# Shaping a nanobody around a nuclease's cysteine

A cysteine sits near the end of a helix in a nuclease from Thalassospira, with a tyrosine and a valine close by. This is the site our nanobody is modelled against. Every structure and binding effect here is computed, and nothing has been measured.

The target: MNKGVRRSNPEEIIHRSVVQYLNCVLPAGVIFFHPANGGVRSKAEGGIFKALGVKAGTPDLVFILPGGRTAFAEIKGPNGSLSKTQKMFRDDALALGCAWVEVRSIDDMKDALTEWGILQ

The starting nanobody: QVKLQQSGGGLVQPGGSLRLSCAASESLESFIMMGWYRQAPGNQRELVATIKLNGGIEYADSVKGRFTISRDNAKNTVYLQMNNLEPGDTAVYYCNLQRPDPDSILEDYWGQGTQVTVSS

The predicted pose of the binder on its target:
Amino acid sequence: MNKGVRRSNPEEIIHRSVVQYLNCVLPAGVIFFHPANGGVRSKAEGGIFKALGVKAGTPDLVFILPGGRTAFAEIKGPNGSLSKTQKMFRDDALALGCAWVEVRSIDDMKDALTEWGILQ
Amino acid sequence: QVKLQQSGGGLVQPGGSLRLSCAASESLESFIMMGWYRQAPGNQRELVATIKLNGGIEYADSVKGRFTISRDNAKNTVYLQMNNLEPGDTAVYYCNLQRPDPDSILEDYWGQGTQVTVSS
């Protein structure tokens, strides 16, 4: 089967596809966004981002669900793994009663939305 | 292979109407987004209208109030009703359907294109 052309790293391709999927399937009353984490910068720029509240390990997607529930999705490529800061964030979020999921495909995202009661 | 067969279009006077059709070889319910794009000579392809699985409908500002996107799931067909046509609407119109493929990324399917010409 002839597949679409892959032109960038697999994680970015998955991330873009998941966002498009969400824009097409989420019902009214669900908010999601990608936190601007700043990426790799000079030391001076990194200090500015931290002073503004950028947090290491923050997942790629944050969801605000009906009832004020918070959920997170970390996008990973096929061979990606969680960093130490991502694992710490996950553990902290789960302890607070938030949902947290690792997403490697649109199917993973769909399963998460179903589990969260957003899709039937 | 999903196949999209477009029909409709043609030459019309300003103020006239046309309905474009896009028949899919598979159930429309397997797609998360359906839309119409157009391309005039010398221009890039631009969005005209979309309908999403969640019911969201969007129109380009230039066609709001004149064009209506709809679908008929029993016929696996997406429509674009174009009323009060203007010379600026002259273009090749393409239908686009989008869904996740087996590799769990989003795949686009395009129709062959239908010429619409609004004579002055």

Numbering runs sequentially along each chain, without an antibody scheme. The binder's CDR1 and CDR2 loops gather around the target's Cys24, while CDR3 reaches the target's Gln20 and Ile106. A script picks the mutations, always in the binder, and each mutant is built on the running best and compared with it.

## 1. I32W, L53H and I105M

Ile32 in CDR1 rests on the target's Tyr21, Cys24 and Val25, while Leu53 in CDR2 and Ile105 in CDR3 only graze the target. Would you keep a mutant with I32W, L53H and I105M, or drop it?

Drop it; predicted binding suffers badly. No reliable pose emerges. Tryptophan may be too bulky, but any of the mutations could be responsible.

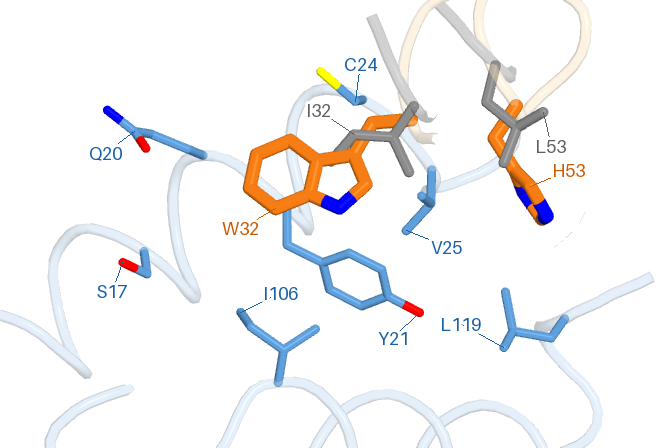
I32W and L53H near the target's Tyr21, Cys24 and Val25, with old side chains in gray, new ones in orange and target residues in blue. Throughout, dashed lines are the polar contacts of just the one model drawn; the discussion ignores those that don't recur across predictions.

## 2. I32P, S104R and L106F

Besides Ile32, this changes two CDR3 residues: Ser104, which touches the target's Ser105, and Leu106, which touches its Gln20 and Ile106. Should we expect I32P, S104R and L106F to keep, gain or lose binding?

They are likely to lose it. The pose becomes uncertain, leaving no contacts to tell us why.

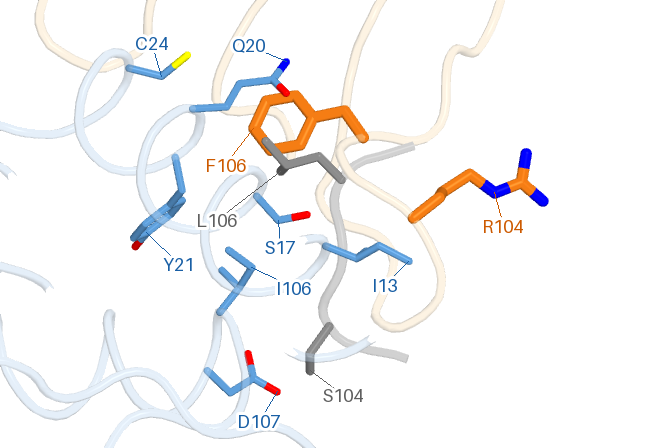
L106F and S104R near the target's Ser17, Gln20 and Ile106.

## 3. I32V, P100I and E107F

In CDR3, Pro100 leans on the target's Ile106 and Glu107 has no steady partner. How do P100I and E107F alter the interaction when I32V also shortens the residue beside the target's Cys24?

The predicted interaction is diminished. Again there is no dependable pose, and the mutations' effects can't be separated.

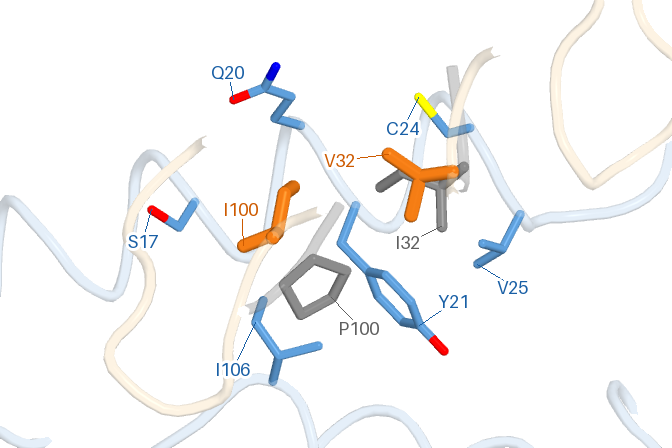
P100I and I32V near the target's Tyr21, Cys24 and Ile106.

## 4. L106I

The binder's Leu106 lies against the target's Gln20 and Ile106. Is L106I affinity-enhancing, affinity-reducing or neutral?

Affinity-enhancing, by prediction. Isoleucine keeps both contacts and adds the target's Ser17. The binder's Ser104 also gains hydrogen bonds to the target's Ser17 and Ile106 backbone, so moving the side chain's branch may seat the loop better. This becomes the running best.

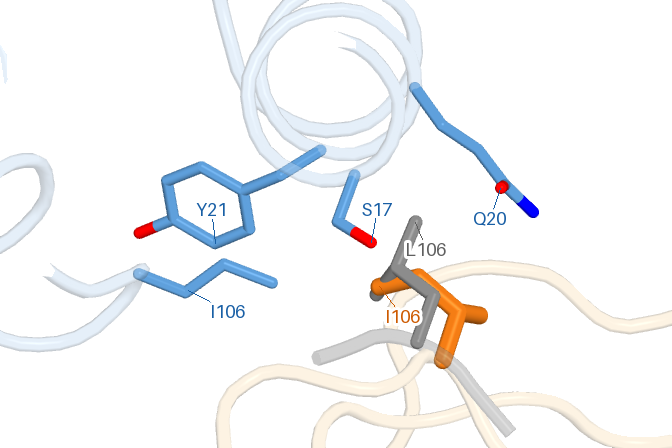
L106I beside the target's Ser17, Gln20 and Ile106.

## 5. I106V

The binder's new Ile106 touches the target's Ser17, Gln20 and Ile106. Is complex formation favored or disfavored by I106V?

It is strongly disfavored in the model, with no reliable pose. Valine has the same branching but one carbon fewer, so reach seems to matter here.

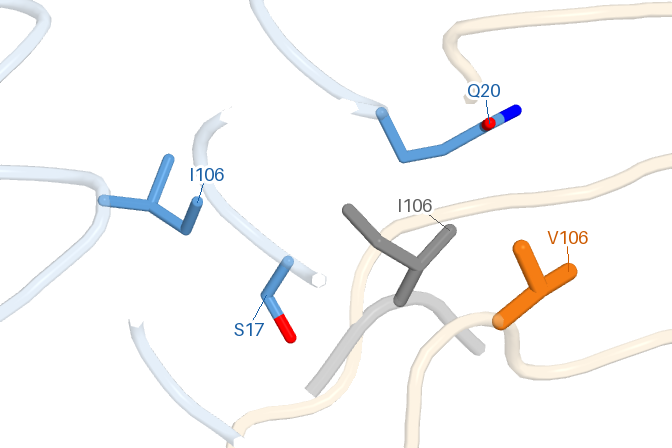
I106V beside the target's Ser17, Gln20 and Ile106.

## 6. M33L, P100H and I106F

Met33 in CDR1 touches the target's Cys24, while the binder's Pro100 and Ile106 both meet the target's Ile106. Do M33L, P100H and I106F push affinity up or down?

Down, the prediction says. Yet Leu33 keeps its contact, His100 adds a hydrogen bond to the target's Asp107, and Phe106 also reaches the target's Tyr21. These contacts don't explain the loss.

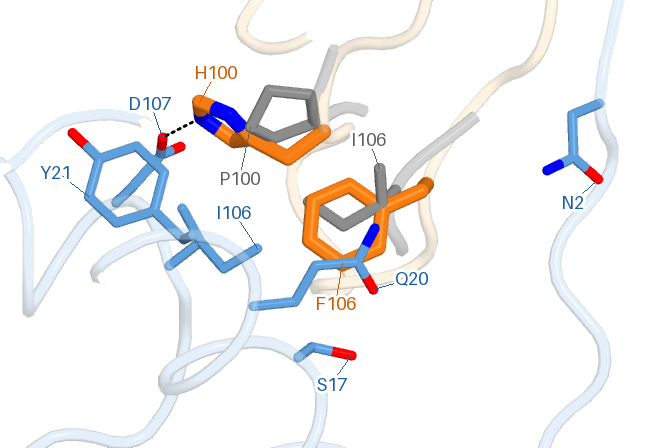
I106F and P100H near the target's Tyr21, Ile106 and Asp107.

## 7. N54L

Asn54 in CDR2 hydrogen-bonds to the target's backbone at Asn23, Cys24 and Leu26, and nestles against its Cys24 and Val25. Would you keep N54L or drop it?

Drop it; computed binding falls sharply and the pose is uncertain. Leucine is about asparagine's size, but probably fails because it has no amide to satisfy the backbone groups at the helix end.

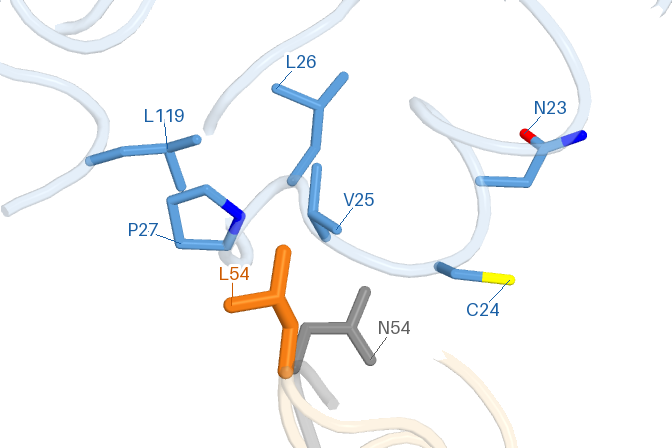
N54L, laid onto the earlier design's pose, near the target's Asn23, Cys24 and Leu26.

## 8. S104Y

The binder's Ser104 hydrogen-bonds to the target's Ser17 and Ile106 backbone, and touches its Ser105. Is S104Y expected to keep, gain or lose binding?

It is likely to lose binding. Tyrosine picks up the target's Ile13 and Ile14 but gives up the bond to its Ile106, which a short hydroxyl side chain seems better placed to make.

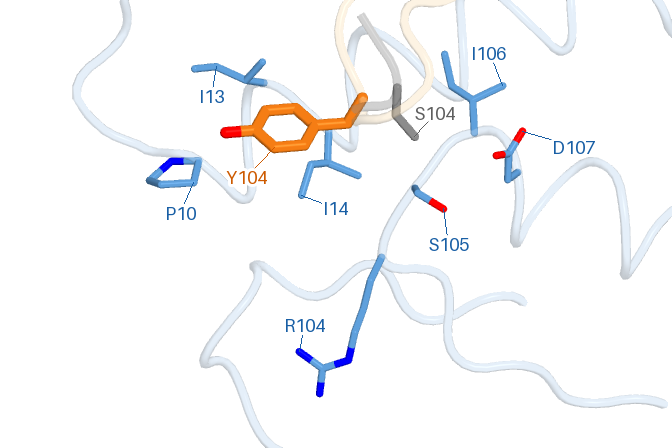
S104Y near the target's Ile13, Ile14 and Ser105.

## 9. L53I, S104R and I105V

The binder's Leu53 and Ile105 only brush the target, while Ser104 holds its hydrogen bonds. How do L53I, S104R and I105V alter the interaction?

It is predicted to weaken. Ile53 settles on the target's Val25 and Val105 stays peripheral, but Arg104 finds no steady contact. Losing serine's bonds is a plausible cause, though it isn't isolated here.

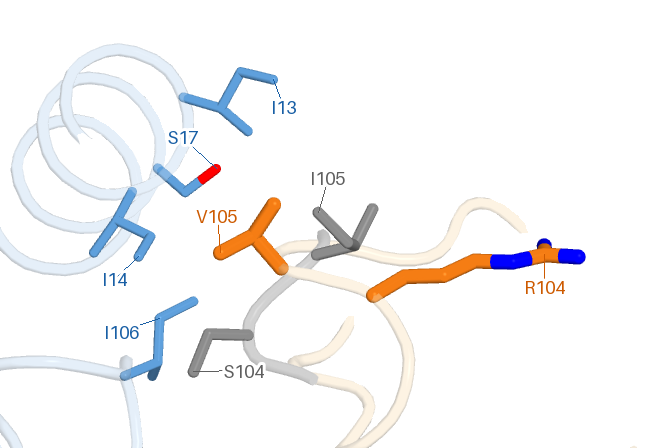
S104R and I105V near the target's Ile13, Ser17 and Ile106, with the old binder laid onto the new pose.

## 10. N54F

The binder's Asn54 both bonds to the target's backbone and packs against its Cys24 and Val25. Does N54F enhance affinity, reduce it or leave it alone?

It greatly reduces predicted affinity and leaves no trustworthy pose. As with leucine, a nonpolar side chain apparently cannot replace the amide's hydrogen bonds.

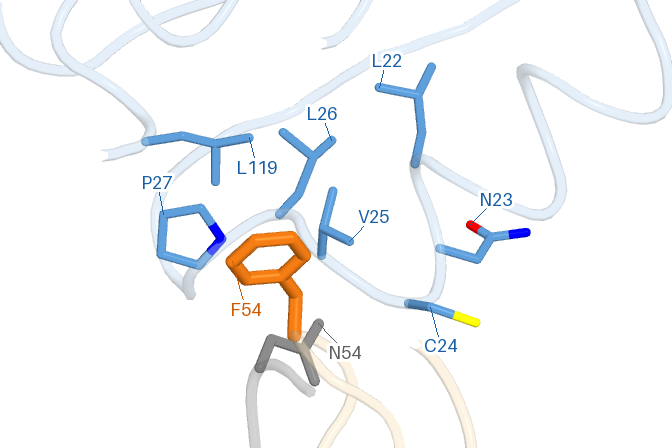
N54F, laid onto the earlier design's pose, near the target's Asn23, Cys24 and Leu26.

## 11. I106H

The binder's Ile106 spans the target's Ser17, Gln20 and Ile106. Does I106H favor or disfavor the complex?

The model strongly disfavors it. Histidine hydrogen-bonds to the target's Gln20 but loses its other partners, and the binder's Ile32, Asn54 and Ser104 also shed contacts. A polar ring seems a poor substitute for aliphatic packing.

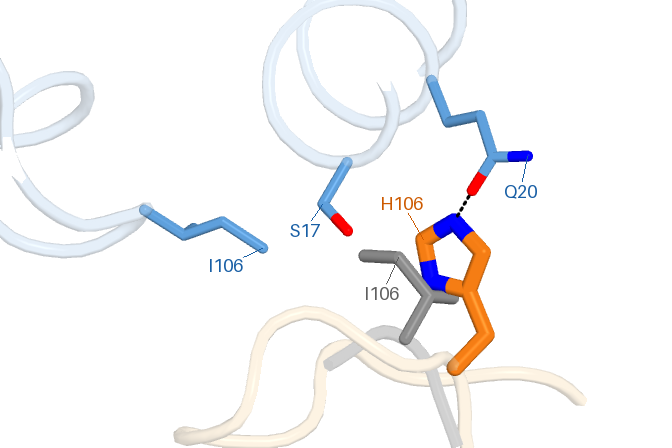
I106H beside the target's Ser17, Gln20 and Ile106.

## 12. I32L, S104G and I105P

The binder's Ile32 covers the target's Tyr21, Cys24 and Val25, Ser104 supplies hydrogen bonds, and Ile105 skims the surface. Which way do I32L, S104G and I105P push affinity?

Down, as computed. Pro105 meets the target's Ile13, but Leu32 loses the target's Val25, Gly104 makes no hydrogen bonds, and the binder's Gln98 releases the target's Gln20. Several losses may add up.

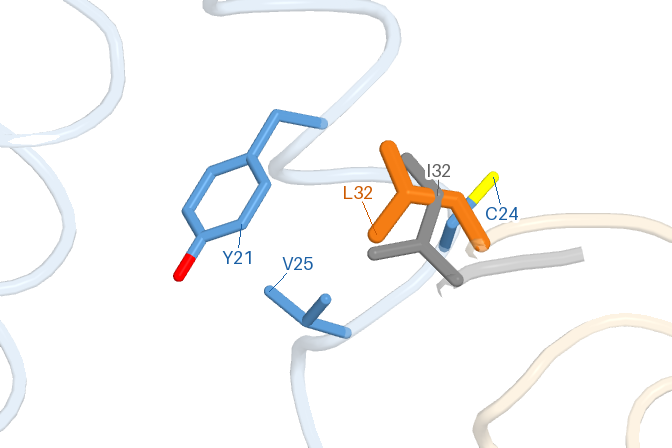
I32L beside the target's Tyr21, Cys24 and Val25.

## 13. I32P, L53F and S104M

The binder's Ile32 and Ser104 are well engaged, while Leu53 just brushes the target's Cys24 and Val25. Would you keep I32P, L53F and S104M together?

Drop them; modelled binding suffers heavily, and no firm pose remains. Removing both isoleucine's packing and serine's hydroxyl may be costly, but no single mutation can be blamed.

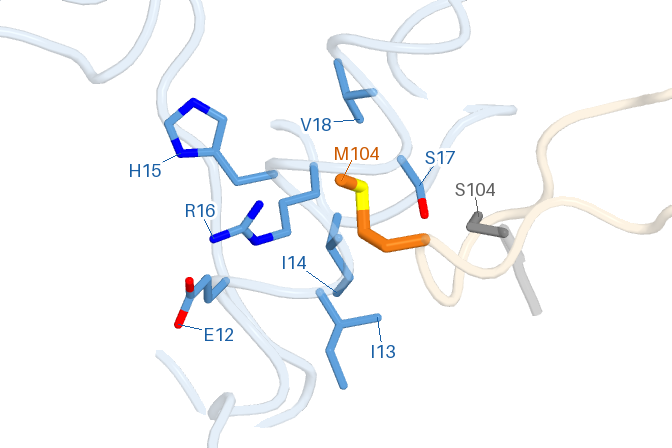
S104M, laid onto the earlier design's pose, near the target's Ile13, Ile14 and Ser17.

## 14. P100F

The binder's Pro100 touches only the target's Ile106. Is P100F likely to keep, gain or lose binding?

It is predicted to gain. Phenylalanine reaches the target's Ser17, Gln20, Tyr21 and Ile106, apparently filling space that proline leaves open. That seems to outweigh losses nearby, including the binder's Gln98 bond to the target's Gln20. This is the new running best.

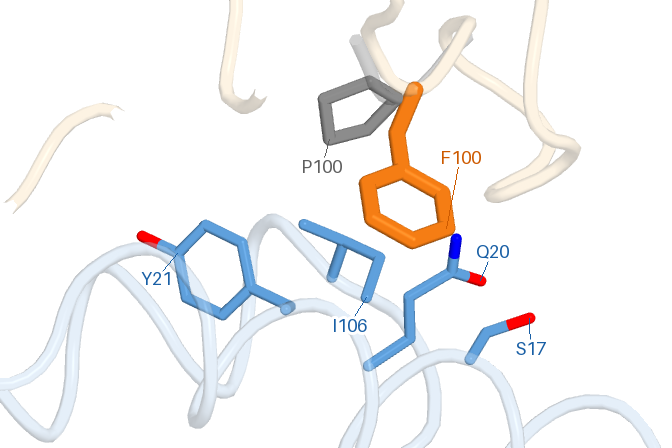
P100F among the target's Ser17, Gln20, Tyr21 and Ile106.

## 15. E29L, L53F and I106L

Glu29 in CDR1 has no steady contact, Leu53 grazes the target's Cys24 and Val25, and the binder's Ile106 now touches only the target's Gln20. How do E29L, L53F and I106L alter the interaction?

The predicted interaction is enhanced. Phe53 packs against the target's Val25 and forms a backbone hydrogen bond with its Cys24, although the binder's Met33 loses contact. Leu29 and Leu106 contribute little or no contact. Phe53 is a plausible source of the gain, but isn't tested alone. All three mutations enter the running best.

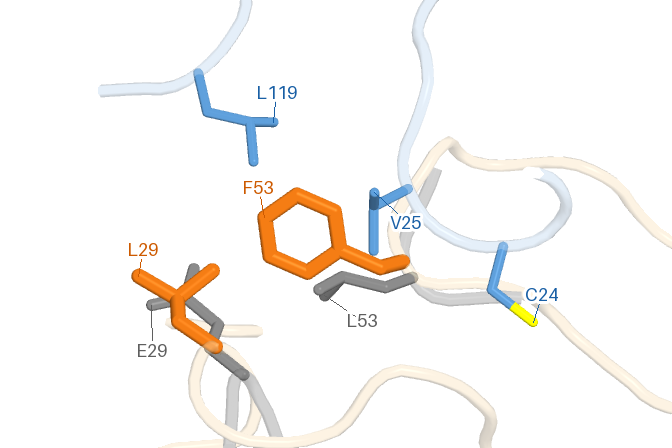
L53F and E29L, shown with the target's Cys24, Val25 and Leu119.

## 16. I32Y

The binder's Ile32 still sits on the target's Tyr21, Cys24 and Val25. Is I32Y enhancing, reducing or neutral for affinity?

Strongly reducing, by prediction, with no reliable pose. The ring probably doesn't fit a spot that suits isoleucine's compact shape.

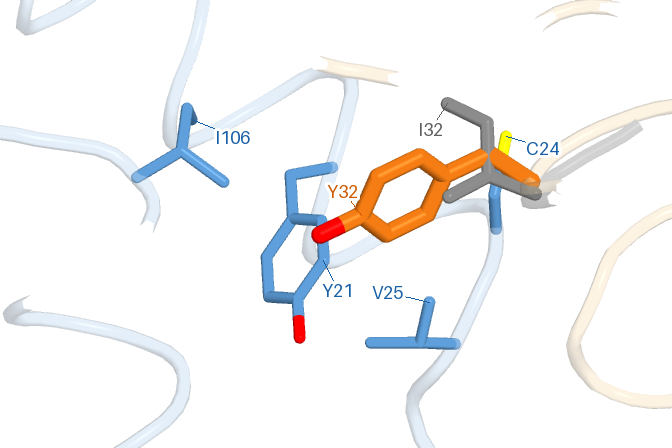
I32Y, laid onto the earlier design's pose, near the target's Tyr21, Cys24 and Val25.

## 17. S104T

The binder's Ser104 now touches the target's Ile106 and hydrogen-bonds to its backbone. Is the complex favored or disfavored by S104T?

Neither; predicted binding is about the same. Threonine preserves both interactions, presumably because it also has a short side chain with a hydroxyl. The running best keeps serine.

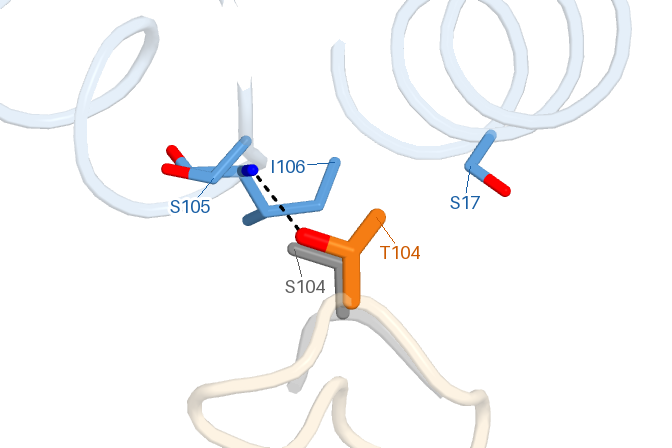
S104T near the target's Ser17, Ser105 and Ile106.

## 18. I32L

This time the binder's Ile32, against the target's Tyr21, Cys24 and Val25, is swapped for its isomer alone. Does I32L push affinity up or down?

Down, in the model. Leucine retains only the target's Cys24. With size and greasiness essentially unchanged, shape is the likely reason.

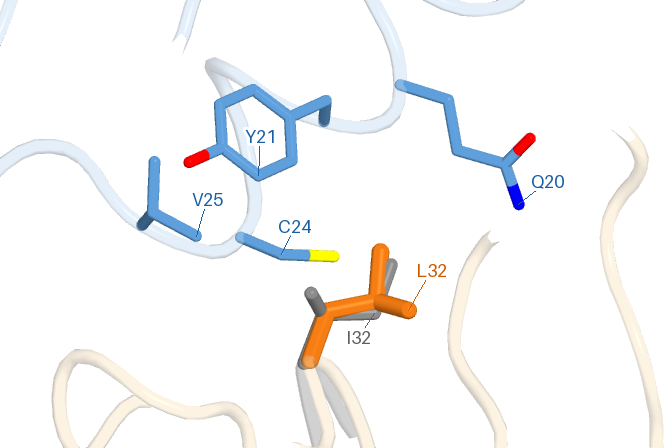
I32L near the target's Tyr21, Cys24 and Val25.

## 19. S104F

The binder's Ser104 holds on to the target's Ile106 backbone. Would you keep S104F or drop it?

Drop it; predicted binding suffers. Phenylalanine spreads across the target's Ile14, Ser17, Val18, Arg104, Ser105 and Ile106, but the hydrogen bond is gone. As with tyrosine, broader packing doesn't seem to compensate.

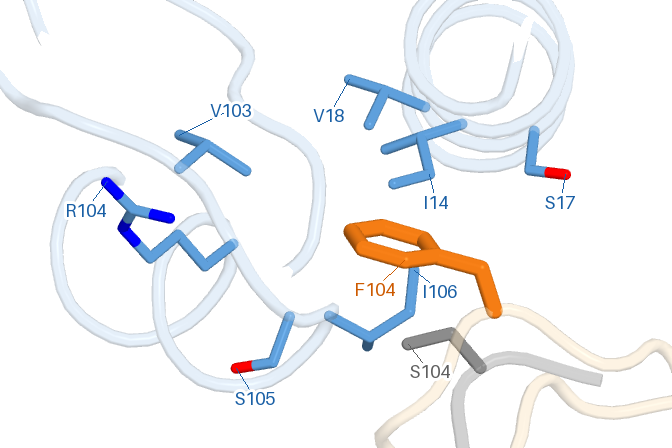
S104F among the target's Ile14, Ser17, Val18 and Ile106.

## What this target wants

The best design overall is mutant 15, which carries E29L, L53F and P100F, with position 106 back at leucine. It is predicted to bind far better than the start, though its interface is modelled with only moderate confidence.

Its sequence: QVKLQQSGGGLVQPGGSLRLSCAASESLLSFIMMGWYRQAPGNQRELVATIKFNGGIEYADSVKGRFTISRDNAKNTVYLQMNNLEPGDTAVYYCNLQRFDPDSILEDYWGQGTQVTVSS

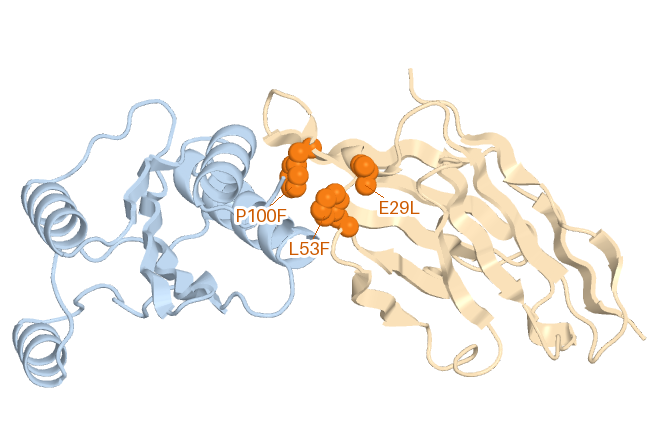
The final complex, with the target in pale blue, the binder in pale orange and side chains that differ from the start as orange spheres.

Around the target's Cys24, the predictions favor isoleucine at binder position 32 for its shape, and asparagine at 54 for its bonds to the helix end. The binder's Lys52 and Phe53 add packing there, though neither is tested alone.

In CDR3, they favor phenylalanine at 100, set against the target's Ser17, Gln20, Tyr21 and Ile106, and serine or threonine at 104 to bond with the target's backbone. Binder position 106 prefers isoleucine while proline occupies 100, but leucine appears acceptable once phenylalanine covers that surface.

The predictions argue against reshaping binder position 32, putting nonpolar side chains at 54, adding bulk at 104, or using valine or histidine at 106. They also give little reason to trade a well-placed backbone hydrogen bond for wider contact.